# Fitting a helical minibinder to a BrnT family toxin

This site on a BrnT family toxin from the Terrabacteria group mixes charged side chains, histidines and hydrophobic residues across helices and strands. A binder must cover the nonpolar surface while compensating any polar groups that it strips of water.

Target sequence: MLYIEELIWDERNIEHIAMHTISRDEVEEVCYSEPLVRRARNELLAVYGQTESGRYLMVFLARRGRGIYYPVTARNMVDSERKAYHRAKGR

Starting minibinder, 93 residues: MRAAELLAELARNPIVRAVAEASPEARRALAELFEKGFDYAPPGVSLEEFRRRALEKLREEERERPPGETARQRLYRVEDAFLEAIAELEERQ

Co-folded model of the target and the binder:
């Protein structure tokens, strides 16, 4: 289970996710719920979850310290990811 | 200057820094990406296969490139293609 104490935001990553029509709030909703976490190498995590409105997102997080992560980008899940996500969540 | 661009991105881009710190092969591939475009491979994957995958993803995004894309937005698309290639290669393991 991923423990997040803080997400680091700056002008750059806010602008990056806005390219995909995703807000800071939506990323936080996903990350602070019970997301499905897949570990990529080099302190990168791929995090899958739903926003409060029901959007299915995938977020890449870069570790900045103990419990501290920097959202690099986010996008909507594709169909195969949504199916895998539901299987993992028992839905 | 491509070397200057790499140094600037190392200072401010967490994905670029994380990649550069992962291994000598990853750092070299990243430097080649800034010099030659997309010459990067994560550990456990050949440089040629990673480059091919990343370019494939970038080409898909280029077909839908918005008019007036800035250099920073193009860098974001490169980062997206790079991360997608890592995710796909990890899924196959």
């Amino acid at each position: 289970m991923l423990y997040i104490e803080e997400l680091i935001w700056d002008e750059r990553n806010i602008e990056h996710i806005a390219m995909h029509t995703i807000s800071r709030d939506e990323v936080e909703e996903v990350c602070y719920s019970e997301p499905l976490v897949r570990r990529a190498r080099n302190e990168l995590l791929a995090v899958y979850g739903q926003t409060e409105s029901g959007r299915y997102l995938m977020v890449f997080l870069a570790r900045r310290g103990r419990g501290i992560y920097y959202p690099v980008t986010a996008r909507n899940m594709v169909d195969s990811e949504r199916k895998a996500y539901h299987r993992a969540k028992g839905r | 200057m491509r070397a200057a661009e790499l140094l600037a991105e190392l200072a401010r881009n967490p994905i670029v820094r994380a990649v550069a710190e992962a291994s000598p092969e990853a750092r070299r591939a990243l430097a080649e990406l800034f010099e030659k475009g997309f010459d990067y491979a994560p550990p456990g994957v050949s440089l040629e296969e990673f480059r091919r995958r990343a370019l494939e993803k970038l080409r898909e995004e280029e077909r839908e490139r918005p008019p007036g894309e800035t250099a920073r937005q193009r860098l974001y698309r490169v980062e997206d293609a790079f991360l997608e290639a890592i995710a796909e290669l990890e899924e196959r393991q």

All structures and binding outcomes here are computed predictions, not measurements.

The binder initially docks through its fifth helix, where Tyr76 lies against target Arg12, Glu15, His16 and Met19. Each design alters the working design, meaning the best so far.

## Glu9 to Tyr, Asp80 to Asn, Glu84 to Trp

Binder Glu9, in helix 1, has no stable target contact. In helix 5, Asp80 hydrogen-bonds to target His16, His20 and Thr73, and Glu84 forms a salt bridge with target Arg75. With these changes in place, the binder is predicted to underperform the working design badly. No reliable pose emerges, and the set is dropped. Disrupted polar pairing is plausible, but no single change can be blamed.

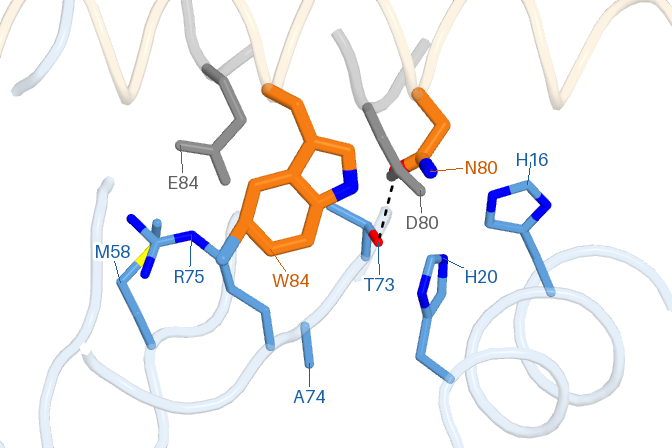
Asp80 to Asn and Glu84 to Trp (old side chains gray, new orange), with target residues including His16, His20, Thr73 and Arg75 in blue. Throughout, dashed lines are the polar contacts of just the one model drawn; the text counts only contacts that most of the models share.

## Glu90 to Asp

Binder Glu90, late in helix 5, rests against target Ala40. Following the change, modelled binding is about as strong as before. Asp90 pairs with target Arg38, and binder Ala87 meets target Phe60, perhaps offsetting the lost packing. Glu90 stays.

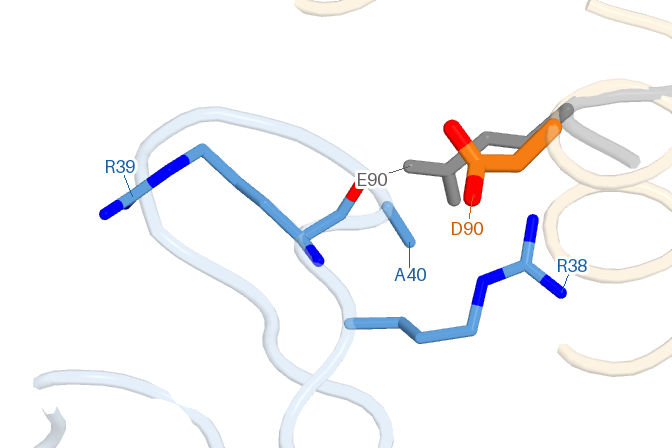
Glu90 to Asp, with target Arg38, Arg39 and Ala40.

## Tyr40 to Trp, Glu64 to Ala, Glu90 to Gln

Binder loop residue Tyr40 grazes target Asn42, Glu64 in helix 4 has no lasting contact, and Glu90 touches target Ala40. With these changes, the binder is predicted to grip better, and all three are kept. The larger Trp40 lies against target Asn42 and Leu44. Gln90 adds backbone-mediated hydrogen bonds with target Arg38 and Arg39, and binder Glu91 bonds to target Ser80. Packing and hydrogen bonding may both help, but their effects cannot be separated.

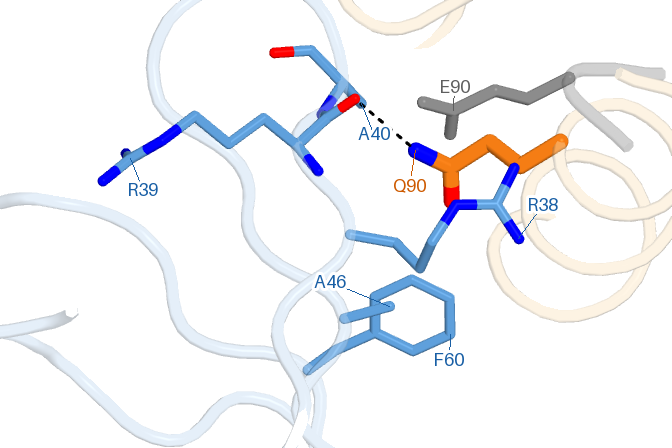
Glu90 to Gln, with target Arg38, Arg39, Ala40, Ala46 and Phe60.

## Asp39 to Lys, Arg77 to Gln, Glu84 to Lys

Binder Asp39, in helix 3, makes a backbone hydrogen bond to target Asn42. In helix 5, Arg77 touches target Met19 and Glu84 pairs with target Arg75. The computed result is probably a large loss in affinity. The model finds no dependable pose, and the changes are discarded. Lys84 may repel the target arginine, though that change is not tested alone.

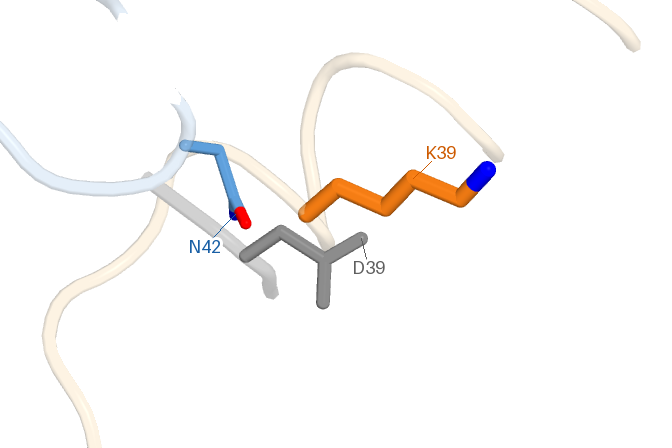
Asp39 to Lys, with target Asn42.

## Glu79 to Arg

Binder Glu79, in helix 5, forms a salt bridge with target Arg12 and touches target His16. The change appears highly detrimental to predicted binding. The binder cannot be placed with confidence, plausibly because an attractive pair becomes two positive charges. Glu79 stays.

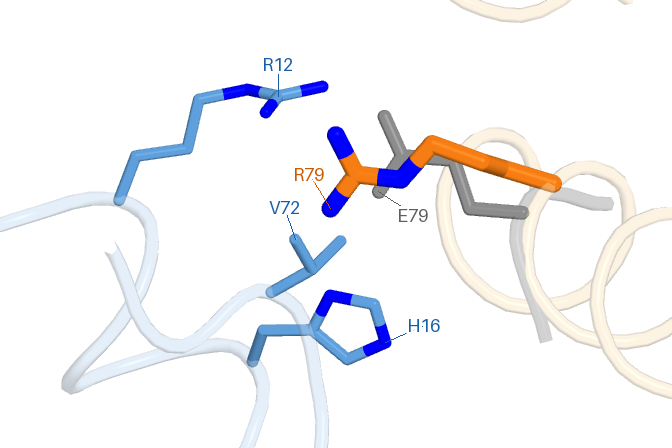
Glu79 to Arg, overlaid on the earlier pose, with target Arg12, His16 and Val72.

## Leu83 to Lys

Binder Leu83, in helix 5, nestles among target Leu44, Phe60 and Val72. Of the two designs, the better predicted binder is by far the working design. The rejected variant has no convincing pose, probably because burying a charge in this hydrophobic patch is costly.

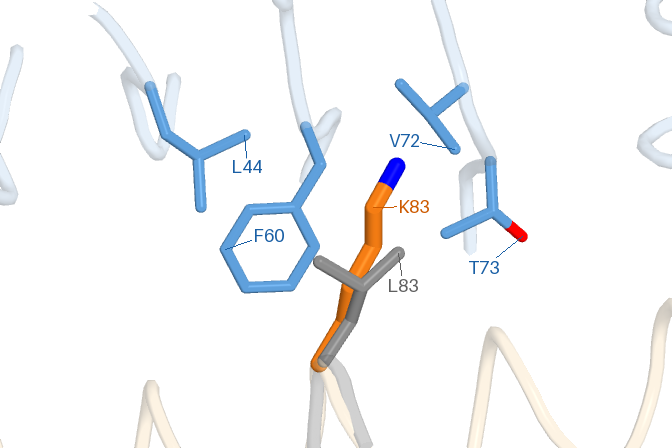
Leu83 to Lys, overlaid on the earlier pose, with target Leu44, Phe60, Val72 and Thr73.

## Gly37 to Ala

Binder Gly37, in helix 3, makes no persistent target contact. With alanine in place, the binder is expected to outbind the working design, and the change is kept. Ala37 gains no contact, while hydrogen bonds from binder Gln90 to target Arg38 and binder Glu91 to target Ser80 disappear. Contacts do not explain the gain; alanine may stabilize the helix.

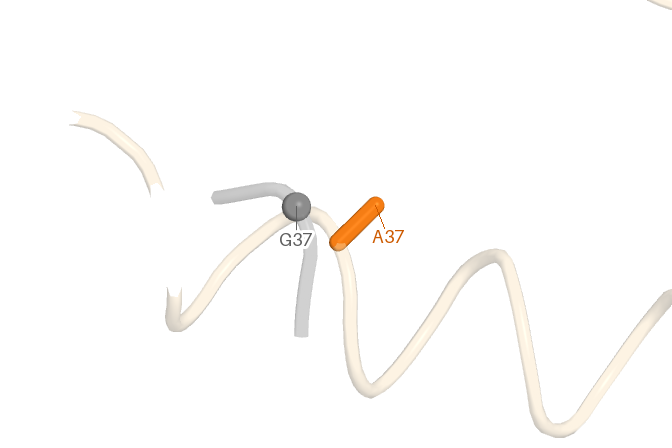
Gly37 to Ala, with no target residue close enough to draw.

## Glu88 to Arg

Binder Glu88 lies in helix 5 without a steady target partner. Following the change, the binder is predicted to bind more weakly, so Glu88 stays. Arg88 also lacks a partner, and the contacts leave the loss unexplained.

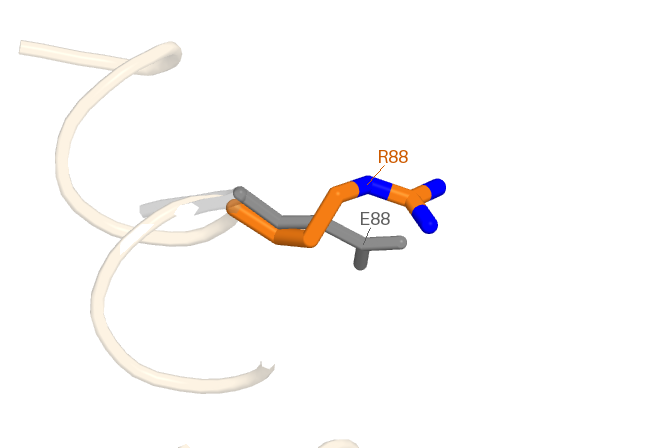
Glu88 to Arg, with no target residue nearby.

## Glu84 to Asp

Binder Glu84 lies against target Arg75 in a salt bridge. With aspartate, the modelled grip is about the same. Asp84 preserves both packing and pairing, suggesting that charge matters more than length here. Glu84 stays.

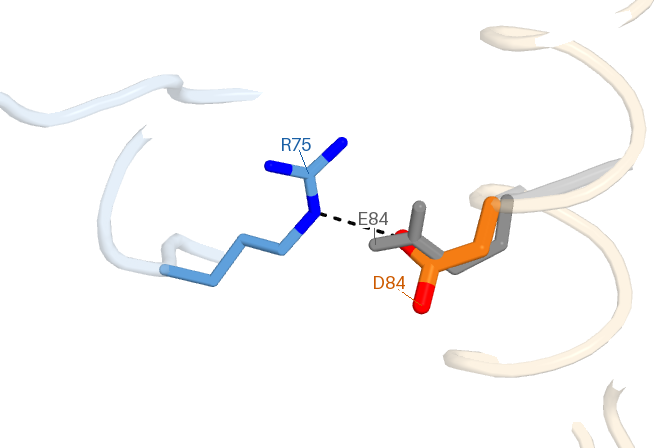
Glu84 to Asp, with target Arg75.

## Leu33 to Ile

Binder Leu33, in helix 3, has no sustained target contact. The prediction is a probable loss in affinity, so leucine is retained. Ile33 makes no contact either, though binder Glu91 now approaches the like-charged target Glu81. A beta-branched side chain may suit this helix less well.

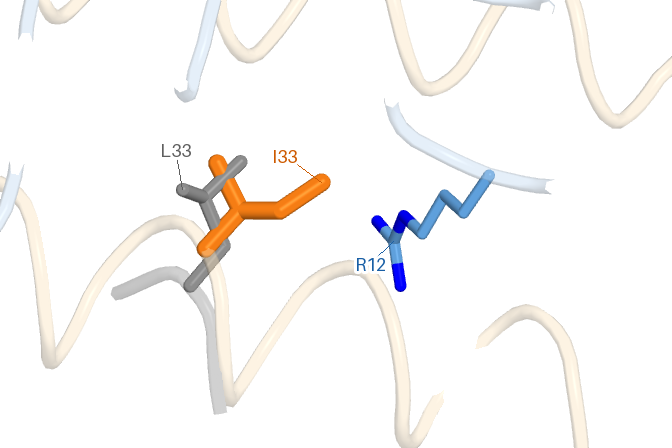
Leu33 to Ile, with target Arg12.

## Lys36 to Arg, Pro43 to Glu, Glu61 to Gln

Binder Lys36 (helix 3) and Glu61 (helix 4) lack stable contacts, while loop residue Pro43 touches target Arg41. Together the changes appear inconsequential for predicted binding, and none is kept. Glu43 still touches that arginine without forming a salt bridge, and the others remain unengaged, which may explain the tie.

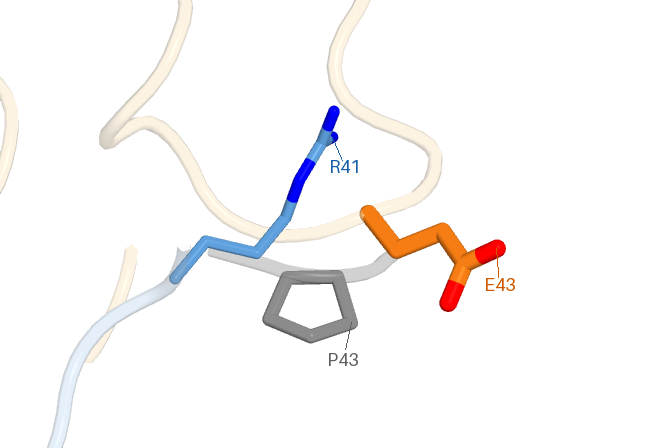
Pro43 to Glu, with target Arg41.

## Ile86 to Thr

Binder Ile86, in helix 5, only brushes target Ala40 and Leu44. Of the two designs, the better predicted binder is the variant, which becomes the working design.

Thr86 settles against target Phe60. Binder Ala41 gains a backbone-to-backbone hydrogen bond with target Arg41, and binder Pro43 meets target Arg39. Binder Lys36 replaces Asp39 in bonding to target Asn42, while binder Arg77 leaves target Met19 and binder Gln90 loses its bond to target Arg39. The smaller side chain may let the binder's loop seat better along the target strand.

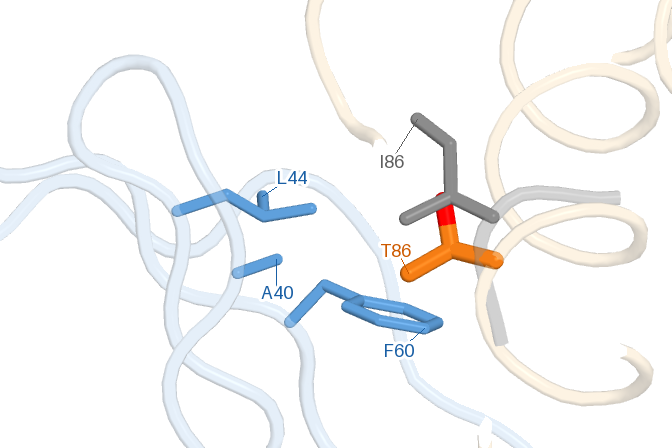
Ile86 to Thr, with target Ala40, Leu44 and Phe60.

## Glu88 to Arg, alongside Thr86

Binder Glu88 still has no steady partner. With arginine in place, the binder is predicted to fall far short of the working design, and the change is dropped. Arg88 remains unengaged. Binder Ala87 meets target Phe60, but the loop region loses its recent contacts, with binder Ala41 bonding differently to target Arg41. Both losses at this position could reflect longer-range repulsion from the site's arginines.

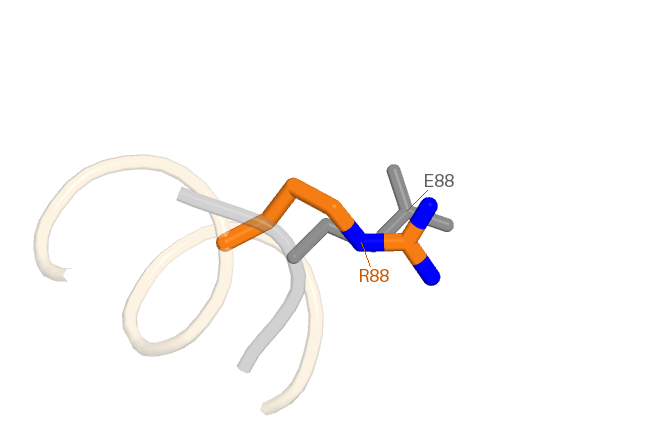
Glu88 to Arg, with no target residue within drawing range.

## Ile15 to Leu

Binder Ile15, in helix 2, has no lasting target contact. Following the change, modelled binding is stronger, and leucine is kept. Leu15 gains no contact, and binder Glu84 loses its packing against target Arg75 while keeping the salt bridge. The contacts offer no explanation; better packing within the binder is possible.

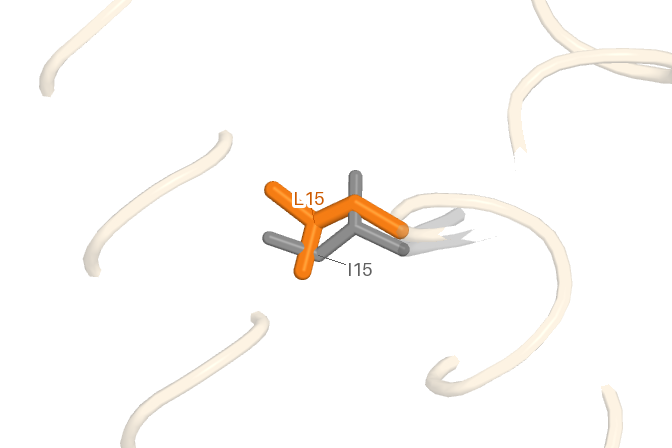
Ile15 to Leu, with no target residue nearby.

## Glu91 to Asp

Binder Glu91, near the end of helix 5, now hydrogen-bonds to target Ser80 and presses against the like-charged target Glu81. With aspartate, the predicted grip is about the same. Asp91 retains only the hydrogen bond, so reduced repulsion may balance lost packing. Glu91 stays.

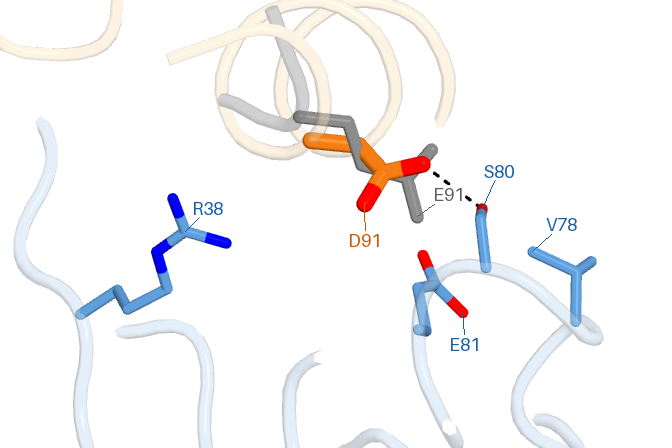
Glu91 to Asp, with target Arg38, Val78, Ser80 and Glu81.

## Leu83 to Trp

Binder Leu83 contacts target Leu44, Phe60, Val72 and Thr73. The calculation points to a probable large loss in affinity, so leucine stays. Trp83 touches the same residues, but hydrogen bonds from binder Lys36 to target Asn42 and binder Glu79 to target His16 vanish. The bulky ring probably displaces neighboring parts of the interface.

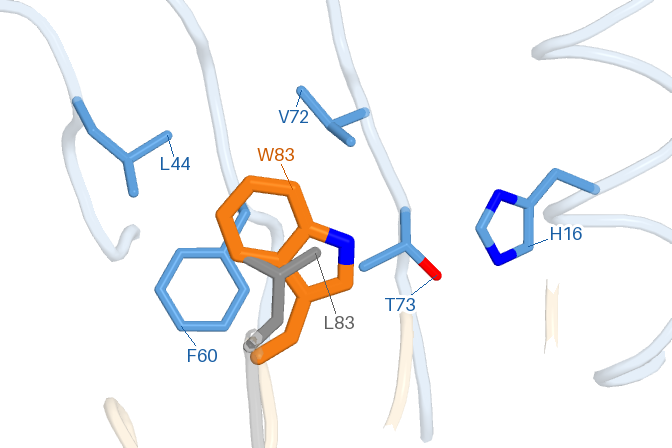
Leu83 to Trp, with target His16, Leu44, Phe60, Val72 and Thr73.

## What this target wants

The best design combines Ile15 to Leu, Gly37 to Ala, Tyr40 to Trp, Glu64 to Ala, Ile86 to Thr and Glu90 to Gln. Its predicted binding is far better than the starting design's.

Final sequence: MRAAELLAELARNPLVRAVAEASPEARRALAELFEKAFDWAPPGVSLEEFRRRALEKLREEERARPPGETARQRLYRVEDAFLEATAELQERQ

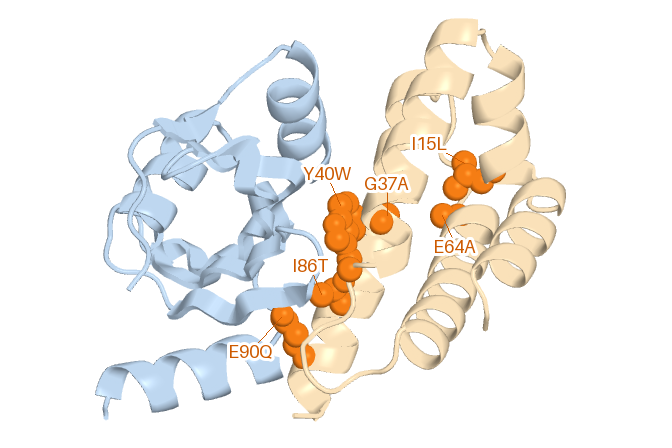
The final complex, with the target pale blue, the binder pale orange and changed side chains as orange spheres.

The predictions favor an interface carried by binder helix 5, with a medium-sized aliphatic residue, Leu83, on the target's hydrophobic patch and a small Thr86 nearby. Acidic binder residues flank Leu83: Glu79 and Asp80 face the target's histidines, and either glutamate or aspartate at position 84 pairs with target Arg75. Binder Tyr76 supplies aromatic packing and hydrogen bonds, although it is never varied.

The binder loop adds a second contact area through Trp40 and the Ala41 backbone, with Trp40 and Gln90 supported only as part of a combined change. Away from direct contact, the predictions prefer helix-friendly Leu15, Leu33 and Ala37. They disfavor arginine at binder positions 79 and 88, and either lysine's charge or tryptophan's bulk at position 83.